User: How does this minibinder sit on its target, a divergent AAA domain-containing protein from Bacteroidota?

Target: MEDVVAKTIAGFMNTRGGNLFIGIDDEGKPLGLVENYRCLKKPGRDGFEQYIMQLISTKLGTNYCSLVDVSFYQIEGLDVCHLEIKHAHSPVYLHQDDRSHFYIRTGNGTRELDIPEALNYIEENLNGR

Starting design: QISKKQKKSFEDFMRRMLRSLRRQGASKKKIKKVQELGKEYKNKGLTTEFFRKLKKIMNESDDDDVYMVLLPLN

This is the structural model for those sequences.
């Protein structure tokens, strides 16, 4: 799950930015975040926001935290987290297991590019933007 | 009927979503559709139906994406 969140954030940063909603299903039904809150050192919304920011710092880099705005909303009494994600002006790499990965958003998903693909994408889309 | 707090929360959500769409360069057509949905739900608030309709508008035929991710329970 952490991998999916980090990949998605990186993918949005490498494209046009976007909006990620956590705690809600594909049909718009809220599932809430109560179980996720219980796994945190600091429970609740503040702890979840700190968790998200730590994830960004660790996996992407501390300087990218300012590209993400975190808000919380209740839907039918259940918390849903909203990440408003700005695009970055340079390539954003996901660091995991001593490897760097490059992700982009493609319509309905997040896609990892291999090195030749990533270099071509960066030259065409992120160079001088 | 929704509470004053719920109305304010909906207004805050709409403001943030429209800001995000404009920042992403969303078309004027898409922005208008989101605004019209906001007017429809102004007194209904953030509901499952609202998000279902919002997702449909957001996913209509261009690169601007709204999607939803479930965090698994540990």
């Amino acid at each position: 799950m952490e991998d999916v969140v980090a990949k998605t954030i990186a993918g949005f940063m490498n494209t046009r930015g976007g909006n990620l909603f956590i705690g809600i299903d594909d049909e718009g039904k809220p599932l809430g975040l109560v179980e996720n809150y219980r796994c945190l050192k600091k429970p609740g919304r503040d702890g979840f926001e700190q968790y998200i920011m730590q994830l960004i710092s660790t996996k992407l880099g501390t300087n990218y935290c300012s590209l993400v705005d975190v808000s919380f909303y209740q839907i039918e009494g259940l918390d849903v987290c909203h990440l408003e994600i700005k695009h970055a002006h340079s390539p954003v790499y996901l660091h995991q297991d001593d490897r760097s990965h490059f992700y982009i958003r493609t319509g309905n998903g997040t896609r990892e590019l291999d090195i030749p693909e990533a270099l071509n994408y960066i030259e065409e889309n992120l160079n001088g933007r | 009927q929704i509470s004053k707090k719920q109305k304010k929360s909906f207004e805050d959500f709409m403001r943030r979503m429209l800001r995000s769409l404009r920042r992403q360069g969303a078309s004027k057509k898409k922005i208008k559709k989101v605004q019209e949905l906001g007017k429809e739900y102004k007194n209904k608030g953030l509901t499952t139906e609202f998000f279902r309709k919002l997702k449909k508008i957001m996913n209509e035929s261009d690169d601007d994406d709204v999607y939803m991710v479930l965090l698994p329970l540990n």

Expert: Nothing here is measured in a lab: structures and outcomes alike are computed predictions. The binder's first helix lays Phe13 on target Phe21 and Tyr73, while its Arg16, Arg19 and Arg23 form salt bridges with the target's acidic patch, Asp69 and Glu84. Phe51, in the binder's third helix, covers target Phe21, Ile24 and Ile75. A short binder strand pairs with the target's backbone at Phe21.

User: The first mutant carries Phe13Arg and Arg23Glu, plus Asp63Glu at a loop position with no steady contact. Is binding up, down or flat?

Expert: Far down, in the prediction. Binder Arg13 hydrogen-bonds to target Ser71 and Phe72 but leaves Phe21, and Glu23 cannot bridge to target Glu84. Lost aromatic packing and reversed charge probably both cost.

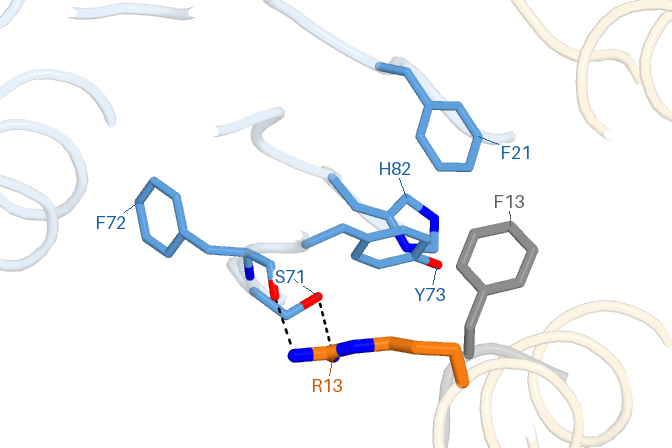
Phe13Arg, with the old side chain gray, the new one orange, and target residues including Phe21 and Tyr73 blue. In every panel, a dashed line is a polar contact in that particular model; some don't hold up in repeat predictions, and the text doesn't count them.

User: Binder Gln24 touches target Arg16 and Gly17, Leu70 lies on target Ile24 and Asp25, and Ser9 and Leu71 only graze the surface. Do Ser9Met, Gln24Tyr, Leu70Asn and Leu71Ile undermine what the design does well?

Expert: Yes, predicted binding weakens. Binder Met9 and Ile71 add packing, but backbone hydrogen bonds to target Arg16 and Asp26 disappear, which may outweigh it.

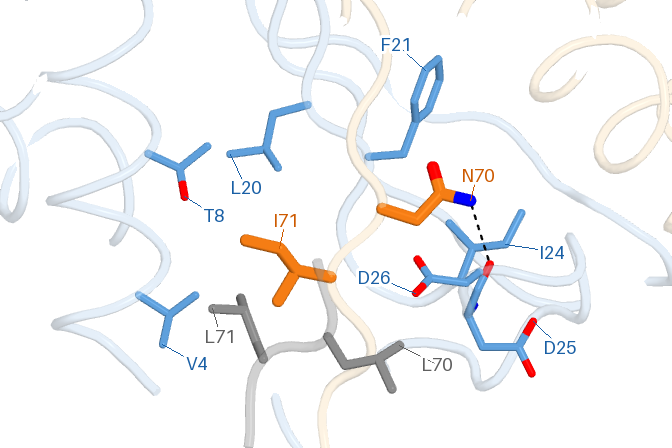
Leu71Ile and Leu70Asn near target Val4, Leu20 and Asp25, with the old binder overlaid on the new pose.

User: What's the verdict on Asp64Pro, Tyr67Glu and Val69Ile? Loop residue Asp64 bridges to target Arg16; in the strand, Tyr67 skims target Phe12 and Val69 meets target Leu20 and Phe21.

Expert: Neutral, with predicted binding about unchanged. Strand pairing lengthens, Glu67 bridges to target Arg105, and binder Asp63 takes over the lost salt bridge. The contacts don't explain why this brings no gain.

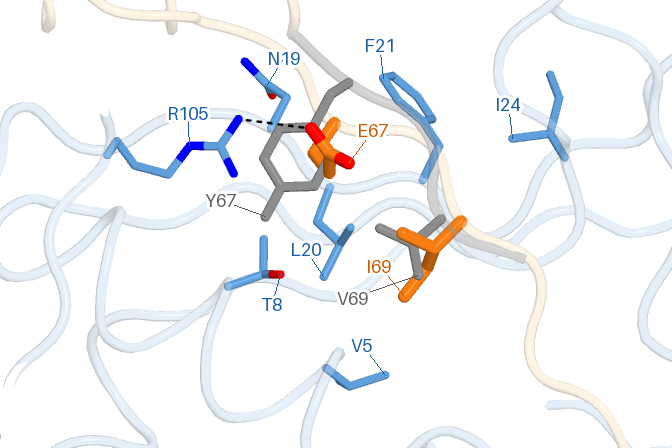
Val69Ile and Tyr67Glu beside target Leu20, Phe21 and Arg105.

User: Quick check on Leu46Glu, Phe51His and Leu73Ile: gain, loss or wash? Phe51 covers the hydrophobic patch, loop residue Leu46 rests on target Tyr73, and the tail's Leu73 brushes target Asn36.

Expert: A large predicted loss. Binder Glu46 and His51 keep their neighbours, and Ile73 reaches target Met1 and Ile22. The likely cost is burying polar groups against a greasy surface.

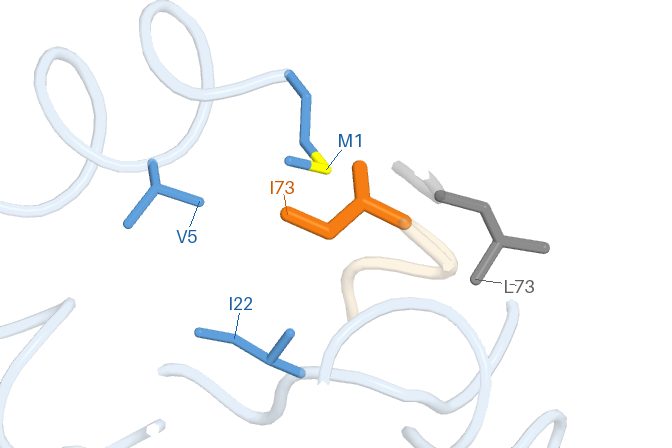
Leu73Ile near target Met1, Val5 and Ile22, with the old binder overlaid on the new pose.

User: Gln24Arg and Asp64Asn change both partners of target Arg16, alongside Leu46Tyr by target Tyr73 and Leu73Phe by target Asn36. Up, down or flat?

Expert: Down, as modelled. Asn64 turns to target Arg105 and Gly107, and both new rings add packing. Yet target Arg16 loses both partners, which may matter more.

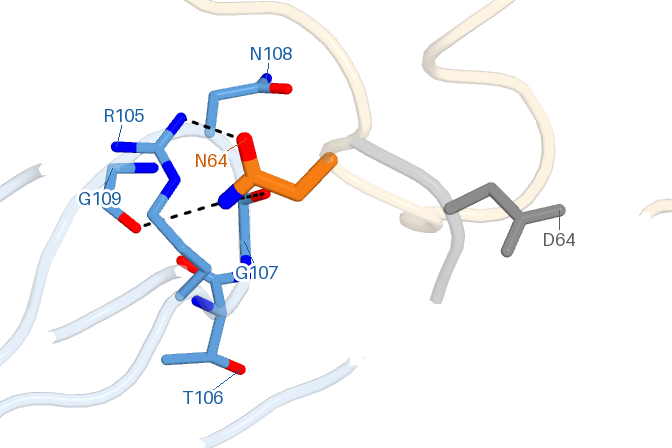
Asp64Asn near target Arg105 and Gly107, with the old binder overlaid on the new pose.

User: First-helix Ser20 hydrogen-bonds to target Asn19. Does Ser20Glu, with Phe51Gly over the hydrophobic patch and Leu71Tyr in the tail, undermine the design?

Expert: Yes, severely, by the prediction. No reliable pose emerges, so there are no contacts to read. Plausibly, glycine empties the patch and loosens the helix, while glutamate repels target Glu84.

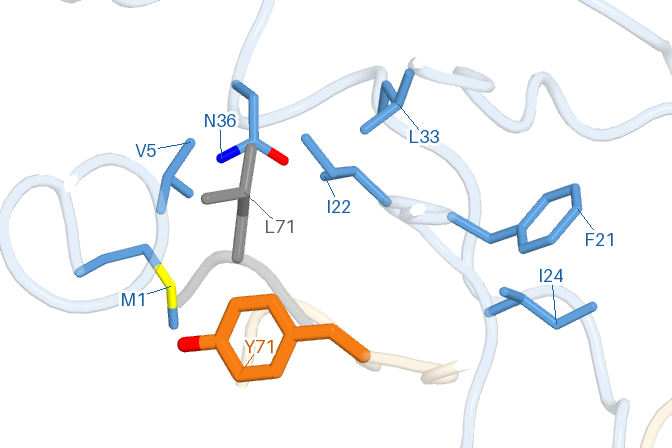
Leu71Tyr near target Val5, Ile22 and Asn36, with the mutant overlaid on the earlier design's pose.

User: What's the verdict on Phe13Tyr, Gln24Met, Asp65Ser and Pro72Val? The first two alter contacts with target Phe21 and Arg16; the others change loop residues that hardly engage.

Expert: Unfavourable, with much weaker predicted binding. Val72 gains packing on target Ile24, Asp25 and Leu31, but Tyr13 loses target Phe21 and Met24 loses target Arg16. Even an added hydroxyl may be unwelcome at binder position 13, though that edit isn't isolated.

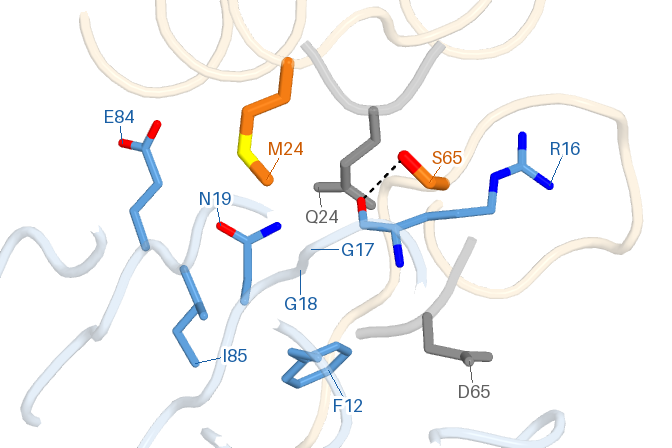
Gln24Met and Asp65Ser near target Arg16, Gly17 and Gly18.

User: Gain, loss or wash for Arg19Trp, Arg52Leu and Tyr67Phe? Arg19 bridges to target Asp69 and Glu84, while the other two make only glancing contact.

Expert: A predicted loss. Leu52 meets target Glu27 and Phe67 pairs with target Asn19's backbone, but Trp19 finds no lasting partner. The missing salt bridges are the likeliest cause.

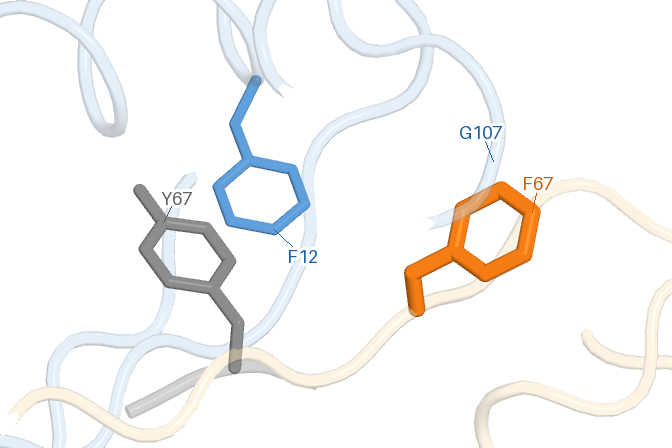
Tyr67Phe near target Phe12 and Gly107, with the old binder overlaid on the new pose.

User: In the first helix, Ser9 grazes target Tyr73, Arg16 holds target Asp69 and Ser71, and Met17 lies on target Asn19. Up, down or flat after Ser9Asp, Arg16Pro and Met17Ala?

Expert: Predicted binding is far down. None of the new residues engages firmly, and binder Arg19 also lets go of target Asp69. Proline probably distorts the helix as well.

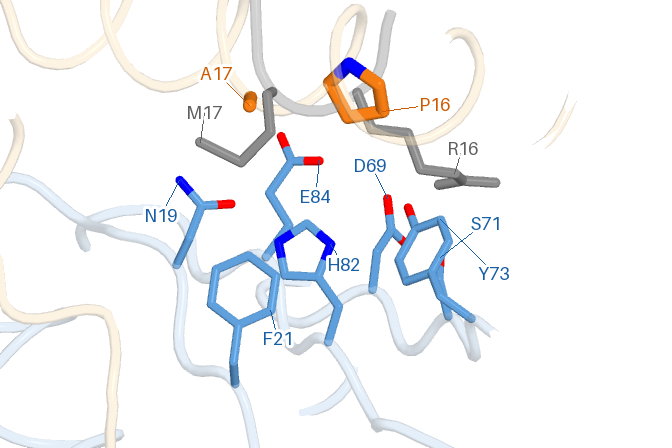
Arg16Pro and Met17Ala facing target Asn19, Asp69 and Ser71.

User: Do Arg16Phe, Ser20Asn, Phe51Leu and Asp63Lys undermine the design? The first three change partners of target Asp69, Asn19 and Phe21, respectively.

Expert: Yes, heavily, in the prediction. All three contacts vanish, though Leu51 retains target Ile24 and Ile75, and binder Lys63 stays free. The acidic and hydrophobic patches seem to suffer together.

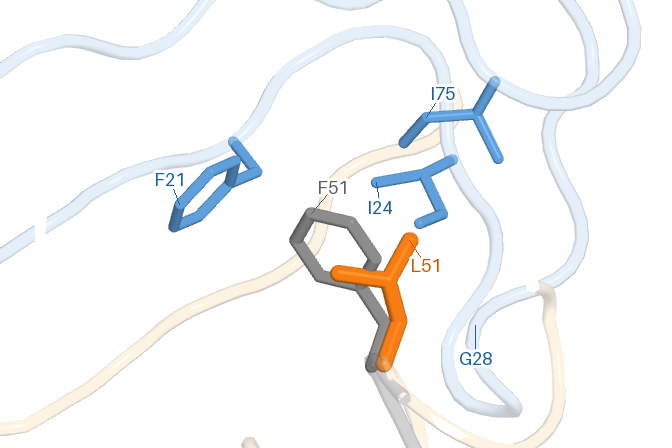
Phe51Leu among target Phe21, Ile24 and Ile75.

User: What's the verdict on Gln24Ala, Phe51Met, Asp64Pro and Asp65Leu? These replace both partners of target Arg16, the ring over the hydrophobic patch, and an aspartate grazing target Gly107.

Expert: Favourable: predicted binding improves, and this becomes the best design so far. Flexible, nonpolar Met51 keeps target Phe21, Ile24 and Ile75, and Ala24 keeps the backbone bond to target Arg16. Pro64 rests on target Gly107, while Leu65 and Tyr67 pair with target Asn19's backbone. Longer pairing may help, but no single edit can take the credit.

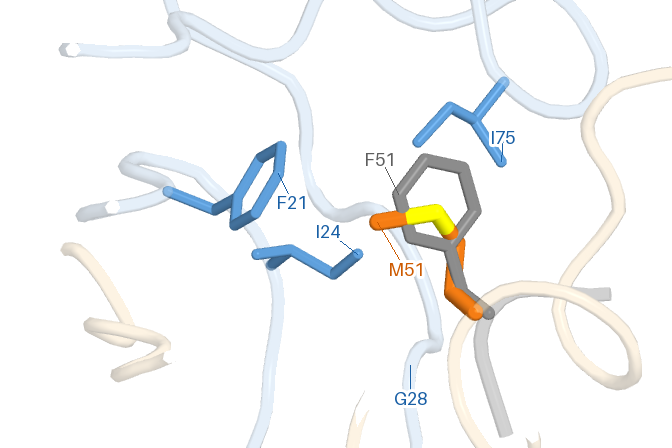
Phe51Met among target Phe21, Ile24 and Ile75.

User: On that new base, are Ala24Val, Ser61Thr, Asp62Pro and Pro64Phe a gain, loss or wash? Ala24 holds target Arg16, Pro64 touches target Gly107, and the other two loop residues scarcely engage.

Expert: A predicted wash. The pose shifts, with Val24 and Phe64 against target Arg16, while the binder's own Arg16 loses hydrogen bonds to target Ser71 and Tyr73. These changes may cancel.

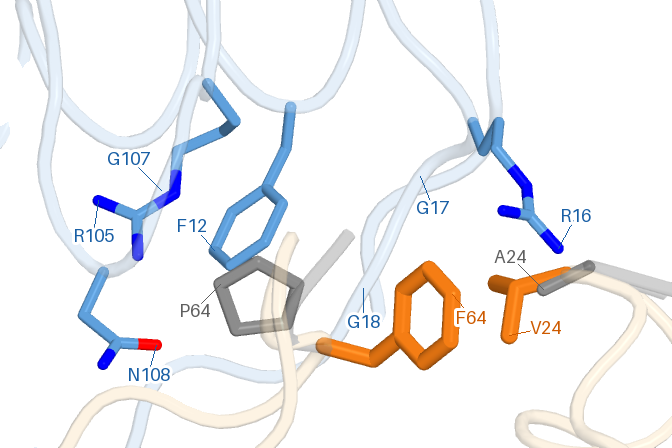
Pro64Phe and Ala24Val around target Phe12, Arg16 and Gly17.

User: Up, down or flat after Met58Leu, Leu65Phe, Met68Thr and Leu71Pro? Met58 and Leu65 sit by target Asn19, Met68 covers target Phe21 and Ile24, and Leu71 touches target Ile22 and Asn36.

Expert: Down, as computed. The pose moves: Thr68 pairs with the target's backbone, while binder positions 65 and 67 unpair from target Asn19. The strand appears to slip into a poorer alignment.

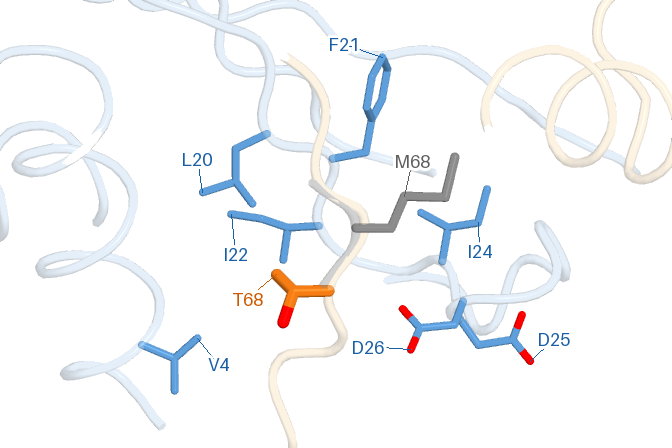
Met68Thr along target Leu20, Phe21, Ile22 and Ile24.

User: Third-helix Thr48 hydrogen-bonds to target Gly28 and Glu76. Does Thr48Asn, with Phe13Ile, Ser20His and Leu46Tyr at the contacts to target Phe21, Asn19 and Tyr73, undermine the best design so far?

Expert: Yes, predicted binding falls sharply. Binder Asn48 and His20 lose those hydrogen bonds, Tyr46 leaves target Tyr73, and Ile13 misses target Phe21. That again suggests a need for phenylalanine at binder position 13.

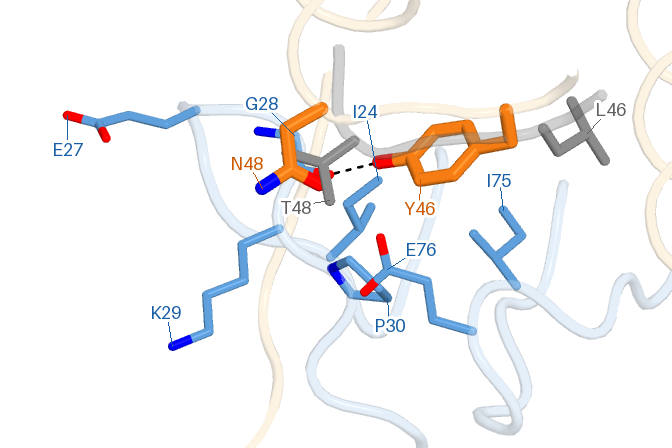
Thr48Asn and Leu46Tyr near target Gly28, Ile75 and Glu76.

User: What's the verdict on Lys42Ala, Thr47Asn and Leu70Ser? Second-helix Lys42 has no steady contact, loop residue Thr47 skims target Ile75 and Glu76, and Leu70 lies on target Asp25 and Leu31.

Expert: Favourable: modelled binding improves, so these edits carry forward. Asn47 settles against target Glu76, Ser70 pairs with target Ile24's backbone, and Ala42 stays clear. Extending the strand pairing may outweigh binder Lys55's lost salt bridge to target Asp26.

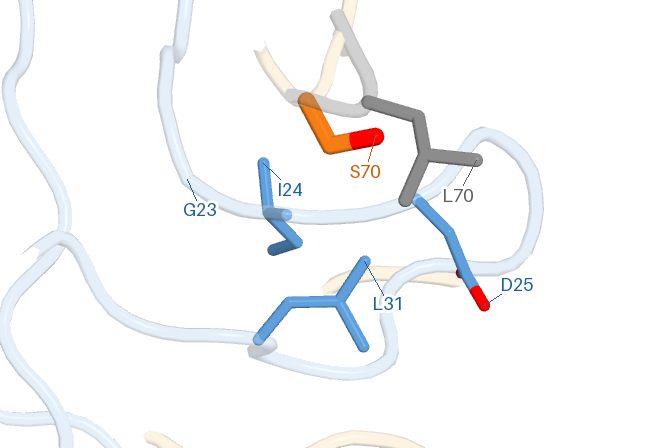
Leu70Ser beside target Ile24, Asp25 and Leu31.

User: Gain, loss or wash for Asp12Ala, Asn47Asp and Leu65Glu? First-helix Asp12 hydrogen-bonds to target Tyr73, Asn47 touches target Glu76, and Leu65 pairs with target Asn19.

Expert: A predicted loss. Binder Glu65 keeps its pairing, but Ala12 cannot make the hydrogen bond, and Asp47 puts negative charge beside target Glu76. Either could contribute.

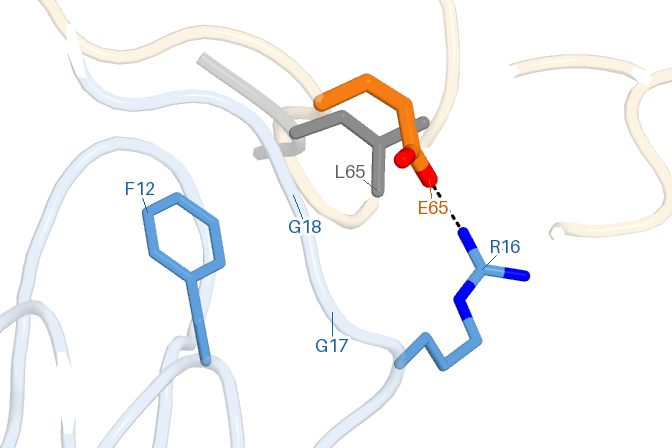
Leu65Glu near target Phe12, Arg16 and Gly17.

User: Arg19His and Arg23Asn replace two arginines on the acidic patch, and Asp63Glu lengthens a residue now bridging to target Arg16. Up, down or flat?

Expert: Flat, in the prediction, so they aren't kept. His19 hydrogen-bonds to target Glu84, while binder Asn23 nearly disengages and Glu63 keeps its bridge. With binder Arg16 present, a polar contact from position 19 may suffice.

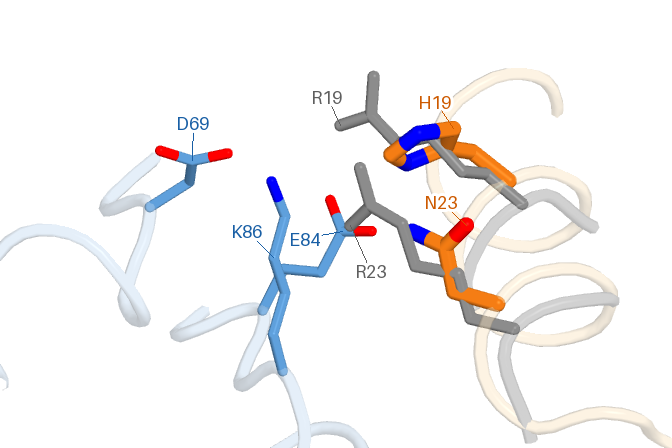
Arg23Asn and Arg19His facing target Asp69, Glu84 and Lys86.

User: Do Arg19Phe, Arg52Glu and Leu71Met undermine the design? Arg19 bridges to the acidic patch, Arg52 grazes target Glu27, and Leu71 nestles against target Met1, Ile22 and Phe48.

Expert: Yes, expected binding is weaker. Binder Met71 stays well packed and Glu52 remains peripheral, but Phe19 loses contact, as tryptophan did. The acidic patch probably needs a polar partner there.

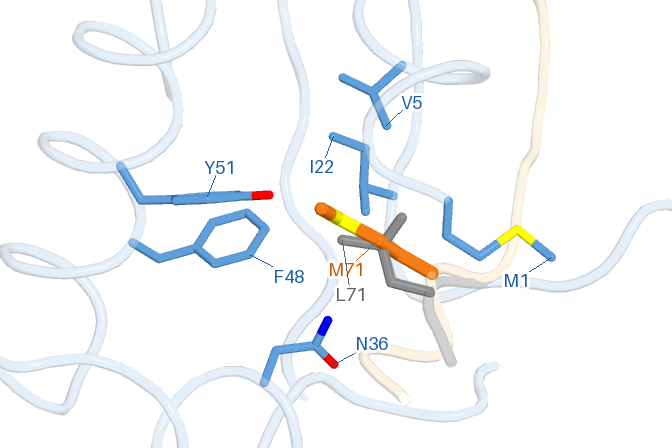
Leu71Met among target Val5, Ile22, Phe48 and Tyr51.

User: What's the verdict on Met17Gly, Leu46Pro, Asp63Pro and Met68Gly? Both methionines touch target Phe21, Leu46 covers target Tyr73 and Ile75, and Asp63 bridges to target Arg16.

Expert: Unfavourable, with far weaker predicted binding. The glycines give up nearly all their packing, Pro46 keeps only target Ile75, and the salt bridge goes. Uncovering target Phe21 while loosening the binder's helix and strand is a plausible cause.

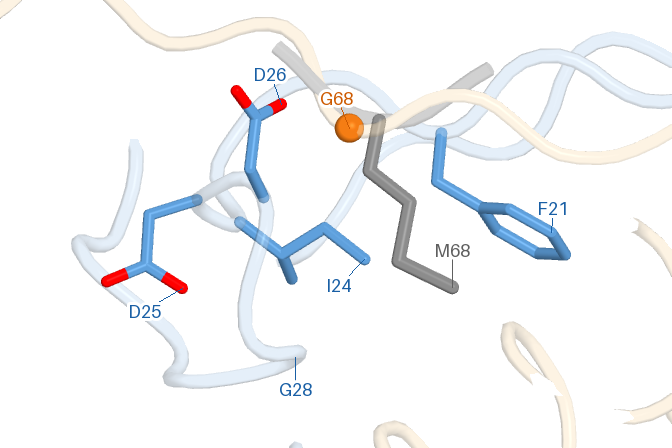
Met68Gly beside target Phe21, Ile24 and Asp25.

User: Which design comes out best overall?

Expert: The one combining Gln24Ala, Phe51Met, Asp64Pro and Asp65Leu with Lys42Ala, Thr47Asn and Leu70Ser. It is predicted to bind better than the start, with a confidently modelled interface.

Final design: QISKKQKKSFEDFMRRMLRSLRRAGASKKKIKKVQELGKEYANKGLNTEFMRKLKKIMNESDDPLVYMVSLPLN

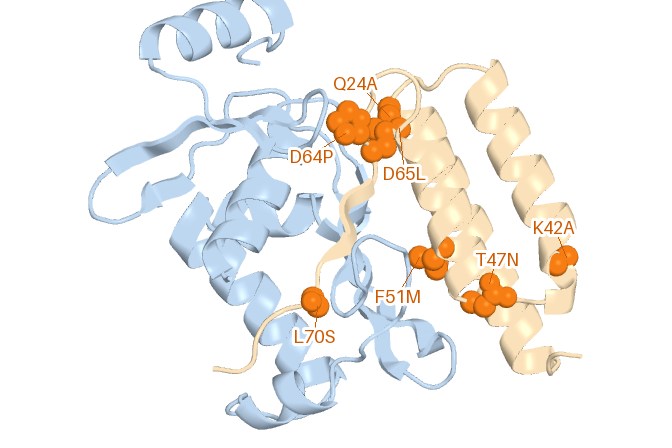
The whole final complex, with the target pale blue, the binder pale orange, and side chains that differ from the start as orange spheres.

User: What does this target want from a binder?

Expert: The predictions favour nonpolar cover over target Phe21, Ile24, Tyr73 and Ile75, supplied by binder Phe13, Met17, Leu46, Met68 and methionine or phenylalanine at 51. Opposite target Asp69 and Glu84, they favour binder Arg16 and arginine or histidine at 19, with Asp12, Ser20 and Thr48 adding hydrogen bonds elsewhere. They also favour backbone pairing from binder positions 65 to 70 along target Asn19 to Ile24, and a backbone bond from binder position 24 to target Arg16.

Because the edits come in groups, individual roles remain inferences. Still, the predictions argue against replacing binder Phe13, putting large nonpolar rings at 16 or 19, placing acids beside target acids, or introducing glycine or proline into the contacting helices. Extra contacts at the edges seldom make up for losing central ones.